# Tuning a nanobody against a bacterial 2Fe-2S ferredoxin domain

The target is a bacterial protein with a 2Fe-2S ferredoxin-type domain, a fold commonly used for electron transfer. The site is mostly loops and short helices, with many acidic side chains and a few hydrophobic ones. All structures and binding effects here are computed predictions, not measurements.

Target sequence: MGGTNPYIQKAEVELPTKAYRVTFIFPDKSEREVIVQPDRIPYGHTGLPGSILDIAMGNGVELEHVCGGVCACSTCHVMVKKGLETCNEGTDDEFDQLDEAPVTTLQSRLGCQCVPNGSADVVVEIPAVNKNLVKEGH

Starting nanobody: QVQLQESGGGLVQAGGSLRLSCAASGYPKSILTMGWYRQAPGKEREFVAAIRRGKRRGYADSVKGRFTISRDNAKNTVYLQMNSLKPEDTAVYYCAAKTRKKRSQLYWGQGTQVTVSS

This is the structural model for those sequences.
Amino acid sequence: MGGTNPYIQKAEVELPTKAYRVTFIFPDKSEREVIVQPDRIPYGHTGLPGSILDIAMGNGVELEHVCGGVCACSTCHVMVKKGLETCNEGTDDEFDQLDEAPVTTLQSRLGCQCVPNGSADVVVEIPAVNKNLVKEGH
Amino acid sequence: QVQLQESGGGLVQAGGSLRLSCAASGYPKSILTMGWYRQAPGKEREFVAAIRRGKRRGYADSVKGRFTISRDNAKNTVYLQMNSLKPEDTAVYYCAAKTRKKRSQLYWGQGTQVTVSS
Repeated sequence: MGGTNPYIQKAEVELPTKAYRVTFIFPDKSEREVIVQPDRIPYGHTGLPGSILDIAMGNGVELEHVCGGVCACSTCHVMVKKGLETCNEGTDDEFDQLDEAPVTTLQSRLGCQCVPNGSADVVVEIPAVNKNLVKEGH
Repeated sequence: QVQLQESGGGLVQAGGSLRLSCAASGYPKSILTMGWYRQAPGKEREFVAAIRRGKRRGYADSVKGRFTISRDNAKNTVYLQMNSLKPEDTAVYYCAAKTRKKRSQLYWGQGTQVTVSS
């Protein structure tokens, strides 16, 4: 199962039951919309099923994930500009990884761990600094 | 429930300074992160700065080097020192907080107006 890590706390998720929209905003301010279909989840094996990373990878949206989407780095950091309240609660392990990012906001999540429940559309911003952030060593 | 009250906004000439304050009440010890967002007329609300208890401060690129966020845990208050203000900084500034227990829910203040004249 994508997005799992046996050395950290397991995330609690509620998967969507209806289609909803995720809009990705890129560092150049361009946008890409994806309609998430519940019966297509998981789109792949990267990130938790139905996570922002799973959705991105399944729909041709570039999102860094140096650790492979298992909550072991901060390169899949995103900001959930709208719809954050529909997302699962983040774990302490997720927030510990977010501390490694140079800039986080109150809307920051790891894309591999952030699973919207589909009750509202979601807008996700990909910060420019992700492409410059590779955690040295482990 | 957490309640946030901003103060310190006002009118200032370009190049001037202002200090915003945001006092938290209603279970303030549960607050994980406090920060500031701003919204200019006709624009989306945008991130300005955030501070976690005992953790790094974070800033939007547009304010780095000019704004400083700080936190007084004894008073449950966060501050935003804004120096070298520009007309582009004109906006309503909102205090925001998240708690450890409800990390997907943000609490917002009512906002305080900052106007920077040229």

Numbering runs sequentially along each chain, with no antibody scheme, and every substitution is in the binder. Both chains have a Leu106, so watch whose is meant. The starting design is the first lead, and its framework residues Tyr37 and Phe47 rest on target Leu106 and Thr105, respectively.

## Round 1: Arg52 to Gly, Arg100 to Gln, Arg103 to Phe, Leu106 to Thr

With these substitutions in place, predicted binding is far weaker than for the current lead. In the lead, Arg52 in CDR2 forms a salt bridge with target Asp99, while Arg100 and Arg103 in CDR3 pair with target Asp92. Binder Leu106 packs against target Leu84 and Leu106. The variant has no reliable pose. Losing positive charge against an acidic surface is a plausible cause, though no substitution is tested alone.

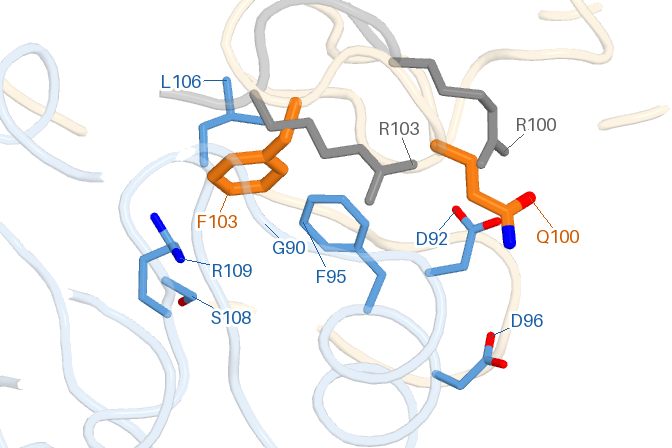
Arg103 to Phe and Arg100 to Gln near target Asp92 and Phe95, with old side chains gray, new ones orange and target residues blue. In every panel, a dashed line is a polar contact in that particular model; the text follows the consensus of the predictions, so the two can differ.

## Round 2: Arg56 to Tyr, Gly58 to Asp, Tyr59 to Asn, Ser104 to Lys

The prediction for this set is much weakened binding, with no dependable placement. The three CDR2 residues only graze target Ala101 to Val103. Ser104 in CDR3, however, hydrogen-bonds to target Arg109 and the backbone around Cys87. Lysine may not fit there, and the new aspartate may suit this acidic site poorly.

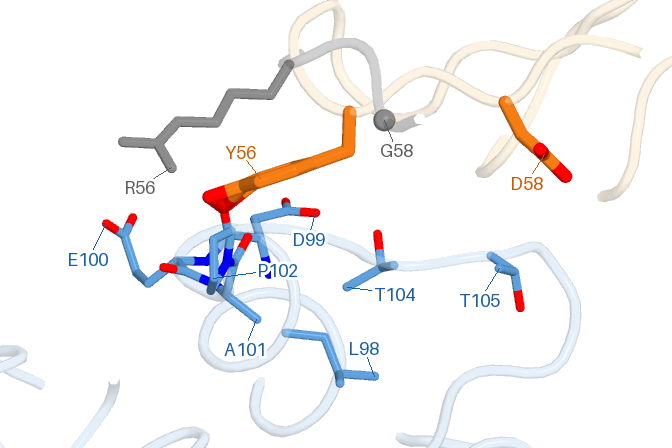
Arg56 to Tyr and Gly58 to Asp beside target Asp99, Ala101, Pro102 and Thr104.

## Round 3: Gly35 to His, Tyr59 to Gly, Ser104 to Ala, Leu106 to Pro

This mutant is expected to bind far less avidly than the current lead, and it finds no convincing pose. Gly35 in CDR1 and Tyr59 make only glancing contacts. Alanine removes the hydrogen-bonding hydroxyl of Ser104, while proline replaces a packing leucine and constrains the backbone. Any of the four could contribute.

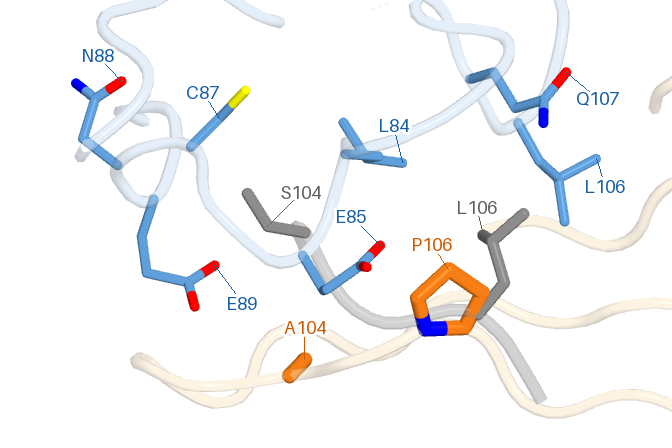
Ser104 to Ala and Leu106 to Pro, laid onto the lead's pose near target Leu84, Cys87 and Leu106.

## Round 4: Gly35 to Thr, Ala50 to Leu, Lys55 to Leu, Arg103 to Leu

Together these give a large predicted regression, again without a trustworthy pose. Leucine cannot reproduce the salt bridges from Lys55 to target Asp99 or from Arg103 to target Asp92. Gly35 and Ala50 lie just against target Leu106, so added bulk may also crowd it.

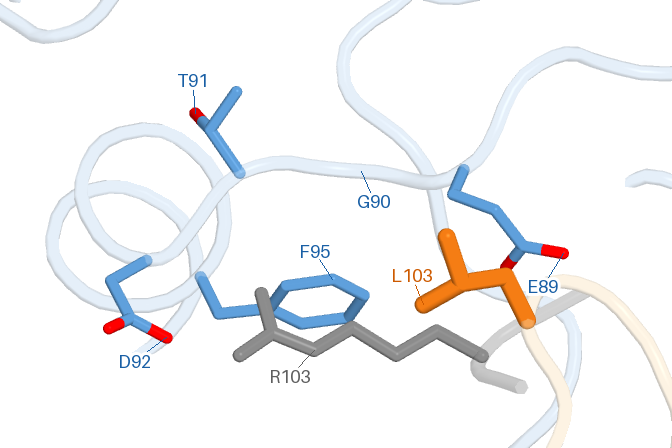
Arg103 to Leu, laid onto the lead's pose near target Glu89, Asp92 and Phe95.

## Round 5: Lys102 to Glu

With Lys102 to Glu in place, modelled binding is far weaker than for the current lead. This CDR3 lysine only brushes target Glu89, yet the variant has no credible pose. Repulsion between the glutamates is a likely explanation: charge can act without close packing.

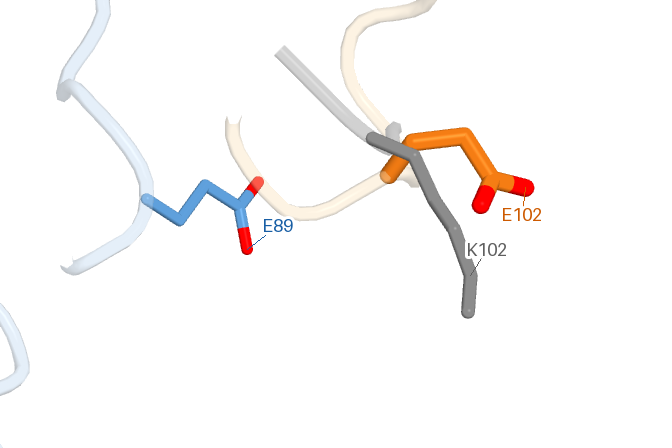
Lys102 to Glu beside target Glu89.

## Round 6: Thr33 to Met

For Thr33 to Met, the prediction is greatly improved binding, and this becomes the current lead. In CDR1, threonine packs only on target Leu106, whereas methionine also reaches target Thr105. The longer, flexible, nonpolar chain probably covers this patch better. Elsewhere, binder Glu44 gains a salt bridge to target Lys82, and Arg100 loses its bridge to target Asp92.

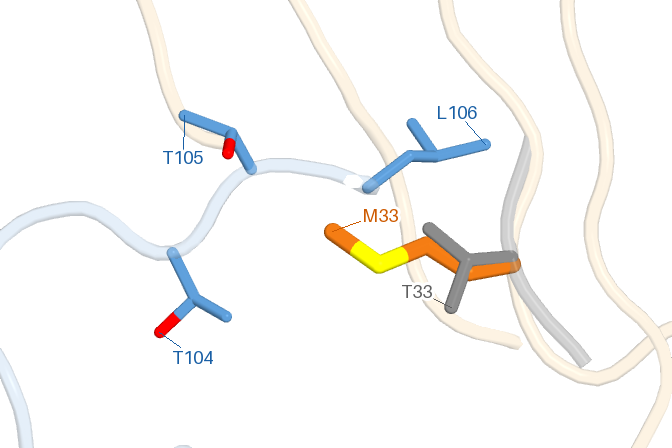
Thr33 to Met against target Thr104, Thr105 and Leu106.

## Round 7: Lys55 to Met

The Lys55 to Met mutant is predicted to bind about as well as the current lead and is not kept. In this lead, Lys55 merely skims target Asp99, and methionine makes no steady contact. The binder's Glu44 bridge also disappears, suggesting that neither interaction contributes much.

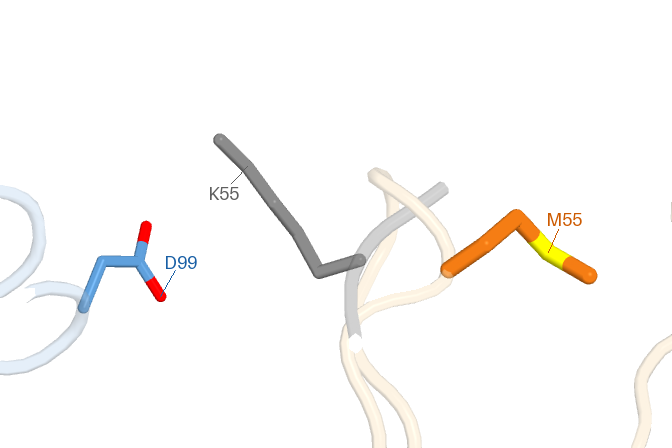
Lys55 to Met near target Asp99.

## Round 8: Lys101 to Arg

Lys101 to Arg is a large step back in predicted binding. Both side chains make only slight contact with target Glu89 from CDR3, the charge is unchanged, and Arg100 even regains its bridge to target Asp92. The contacts do not explain this result.

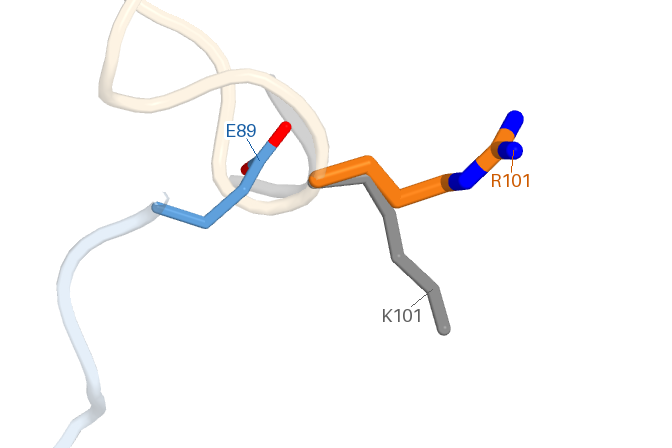
Lys101 to Arg near target Glu89.

## Round 9: Lys98 to Leu

With Lys98 to Leu in place, computed binding is weaker than for the current lead. This CDR3 lysine packs on target Leu106 and hydrogen-bonds to its backbone. Leucine only grazes target Leu84, Phe95 and Leu106, and Met33 loses its packing on target Thr105. Despite the hydrophobic neighbors, the position seems to need a long chain ending in a hydrogen-bond donor.

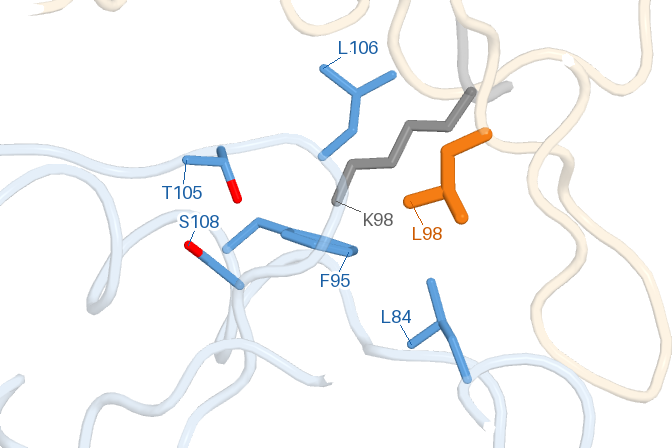
Lys98 to Leu among target Leu84, Phe95 and Leu106.

## Round 10: Leu32 to Arg, Gly54 to Lys, Gly58 to Ser, Lys98 to Arg

The prediction here is improved binding, and all four carry forward as the current lead. In CDR1, Leu32 has no steady contact, but Arg32 bridges target Glu89 and Asp92, hydrogen-bonds to the Gly90 backbone and packs on Phe95. Arg98 keeps the bond to the target's Leu106 backbone and adds Glu89, Phe95 and the Ser108 backbone, though it sits near the like charge of target Arg109. Arginine suits such a surface because it can lie on an aromatic ring while pairing with carboxylates.

Ser58 packs on target Val103 and Thr104 and hydrogen-bonds to the latter's backbone, while position 54 still makes no steady contact. Binder Arg53 and Arg100 gain bridges to target Asp96 and Asp92, respectively. The credit cannot be divided among the substitutions.

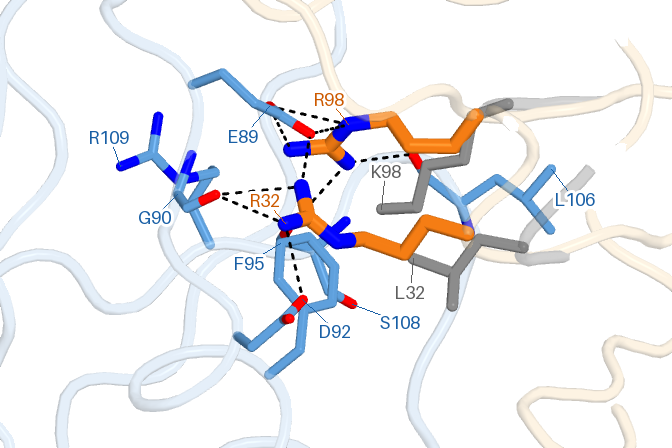
Lys98 to Arg and Leu32 to Arg near target Glu89, Asp92, Phe95 and Arg109.

## Round 11: Arg32 to Asn, Arg98 to Leu, Lys102 to Pro, Leu106 to Gln

This mutant is expected to bind far less avidly than the current lead and has no reliable pose. It removes both arginines that bridge target Glu89. Proline may disrupt the backbone hydrogen bond between Lys102 and that glutamate, and glutamine puts a polar group against the target's leucines.

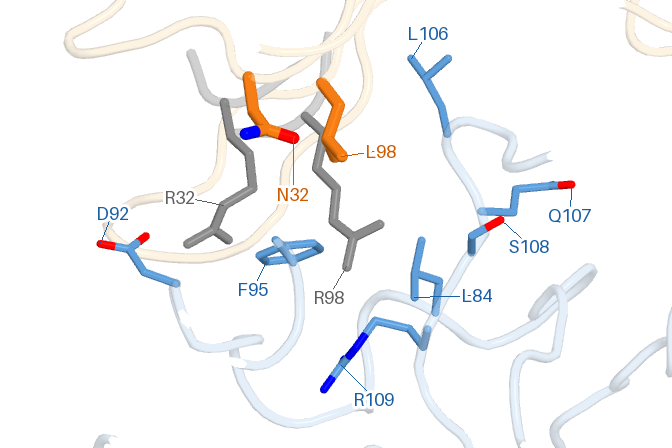
Arg98 to Leu and Arg32 to Asn near target Asp92, Phe95 and Leu106.

## Round 12: Met34 to Ala, Arg56 to Asn, Ser104 to Arg, Leu106 to Tyr

This combination is a major predicted regression, and its placement is uncertain. Met34 is marginal to the interface, but Arg56 now bridges target Asp99 and hydrogen-bonds to target Thr104, a reach asparagine probably lacks. The larger residues at 104 and 106 may also crowd the contact with CDR3.

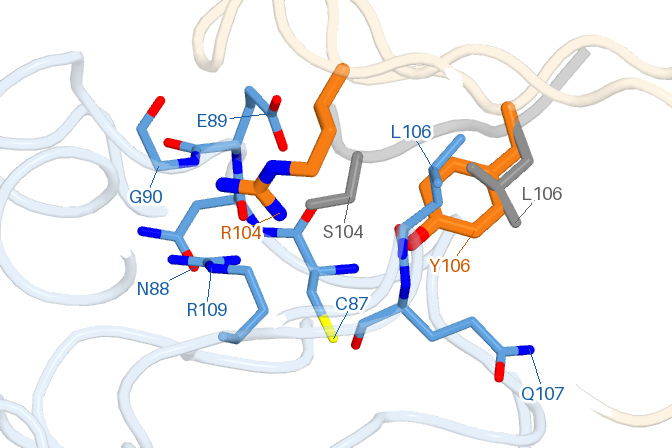
Ser104 to Arg and Leu106 to Tyr, laid onto the lead's pose near target Cys87, Glu89 and Leu106.

## Round 13: Arg32 to Ile, Lys101 to Arg

With Arg32 to Ile and Lys101 to Arg in place, predicted binding is weaker than for the current lead. Isoleucine keeps the packing on target Phe95 but gives up the salt bridges. Arg101 gains a backbone hydrogen bond to target Glu89, while Arg98 and Ser104 lose their polar links to it. Since Arg101 scored poorly alone in round 8, isoleucine cannot take all the blame.

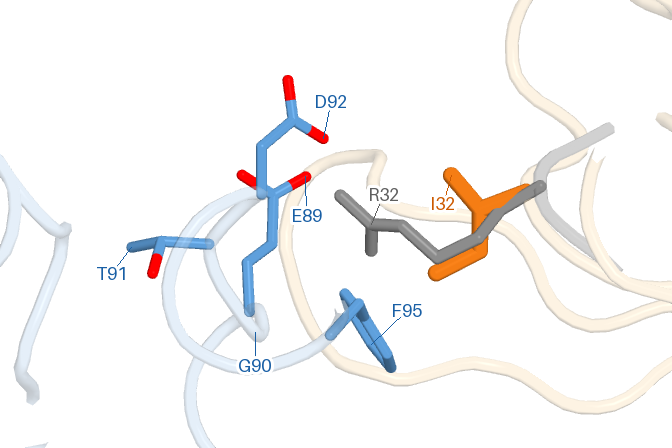
Arg32 to Ile near target Glu89, Asp92 and Phe95.

## Round 14: Gly35 to Asn, Arg52 to Tyr

For Gly35 to Asn with Arg52 to Tyr, the prediction is sharply weakened binding, with no convincing pose. Arg52 packs on target Phe95 and bridges Asp96 and Asp99, and tyrosine cannot supply that charge. Asparagine may also crowd target Leu106.

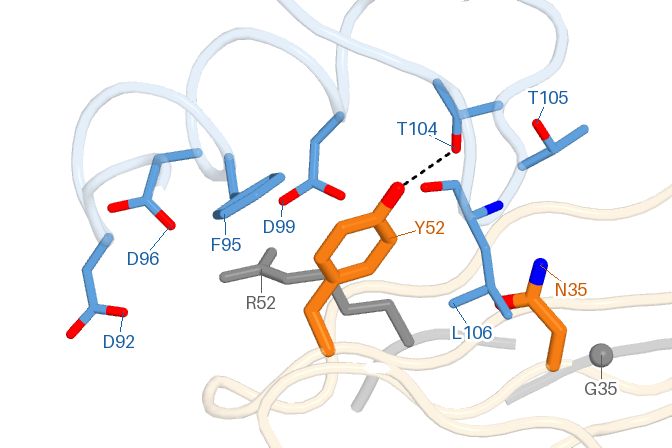
Arg52 to Tyr and Gly35 to Asn near target Asp96, Asp99 and Leu106.

## Round 15: Arg32 to Lys, Arg52 to Phe, Arg56 to Leu, Ser104 to Leu

This mutant is predicted to bind far less avidly than the current lead. Lys32 holds target Asp92 and Phe95 but loses Glu89. Phe52 and Leu56 pack on target Thr104 and Asp99, respectively, without the old salt bridges, and Leu104 makes no steady contact. Nonpolar packing appears to be a poor replacement for the polar network.

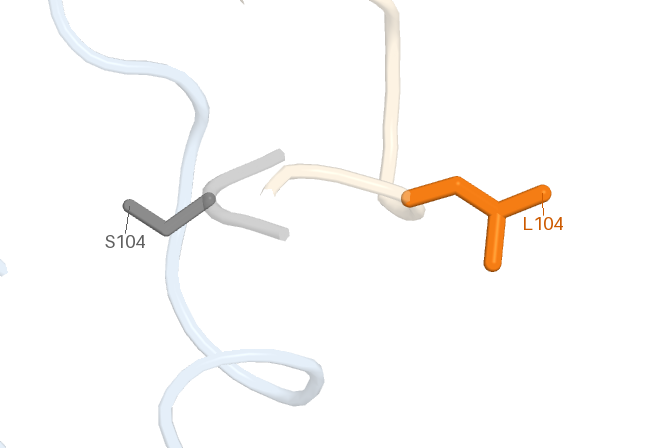
Ser104 to Leu, with the old binder laid onto the new pose.

## Round 16: Lys101 to Gly, Leu106 to Val

Lys101 to Gly with Leu106 to Val is a predicted improvement, and the pair becomes the current lead. Position 101 still only brushes target Glu89. Valine keeps the packing on target Leu106 but loses Leu84. The contacts do not account for the gain; smaller residues might let CDR3 settle more easily.

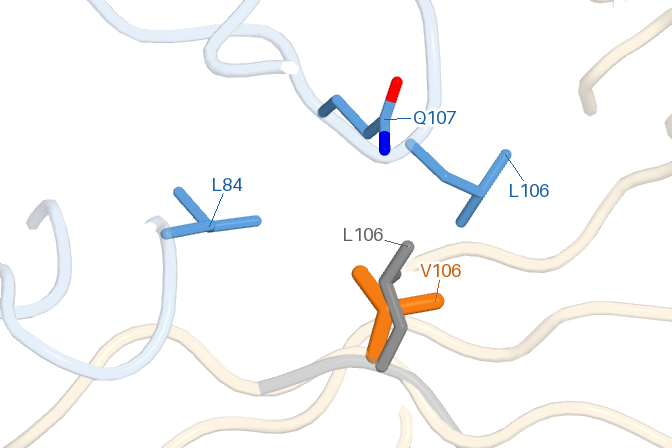
Leu106 to Val near target Leu84, Leu106 and Gln107.

## Round 17: Ser104 to Arg

With Ser104 to Arg in place, modelled binding is far weaker than for the current lead. Serine packs on target Leu84 and hydrogen-bonds with target Cys87, Asn88, Glu89 and Arg109. Arginine only grazes Glu89, and the pose shifts, with binder Arg32 leaving Glu89 for target Asp96 and Asp99. Together with the other variants here, this suggests a niche needing both small size and a hydroxyl.

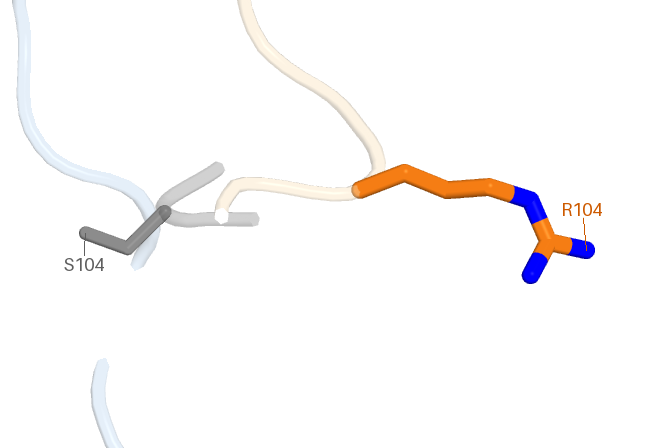
Ser104 to Arg, with the old binder laid onto the new pose.

## What this target wants from a binder

The best design is the round 16 lead, which has a confidently modelled interface and far stronger predicted binding than the start. It carries Leu32 to Arg, Thr33 to Met, Gly54 to Lys, Gly58 to Ser, Lys98 to Arg, Lys101 to Gly and Leu106 to Val.

Final sequence: QVQLQESGGGLVQAGGSLRLSCAASGYPKSIRMMGWYRQAPGKEREFVAAIRRKKRRSYADSVKGRFTISRDNAKNTVYLQMNSLKPEDTAVYYCAARTRGKRSQVYWGQGTQVTVSS

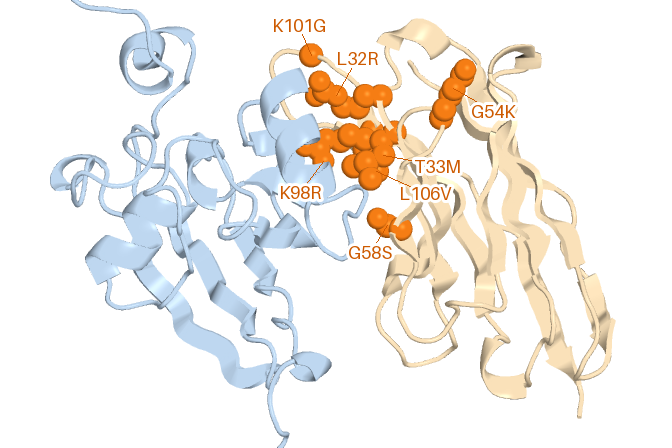
The final complex, with the target pale blue, the binder pale orange and side chains that differ from the start as orange spheres.

The predictions favor long, positive side chains facing the target's acidic residues: binder Arg32, Arg98 and Arg100 toward Glu89 and Asp92, and binder Arg52, Arg53 and Arg56 toward Asp96 and Asp99. Several also pack on target Phe95. Much of this evidence comes from grouped substitutions.

On the target's Val103 to Leu106 stretch, they favor packing from binder Met33, Tyr37, Phe47, Ser58 and Val106, with Met33 the only gain shown in isolation. Binder Ser104 is best left small and able to hydrogen-bond.

The predictions argue against an acid at binder position 102, leucine at 98 and, less firmly, bulk at 35. Positive charge is not favored everywhere, either: it appears dispensable at 55, and arginine fares poorly at both 101 and 104.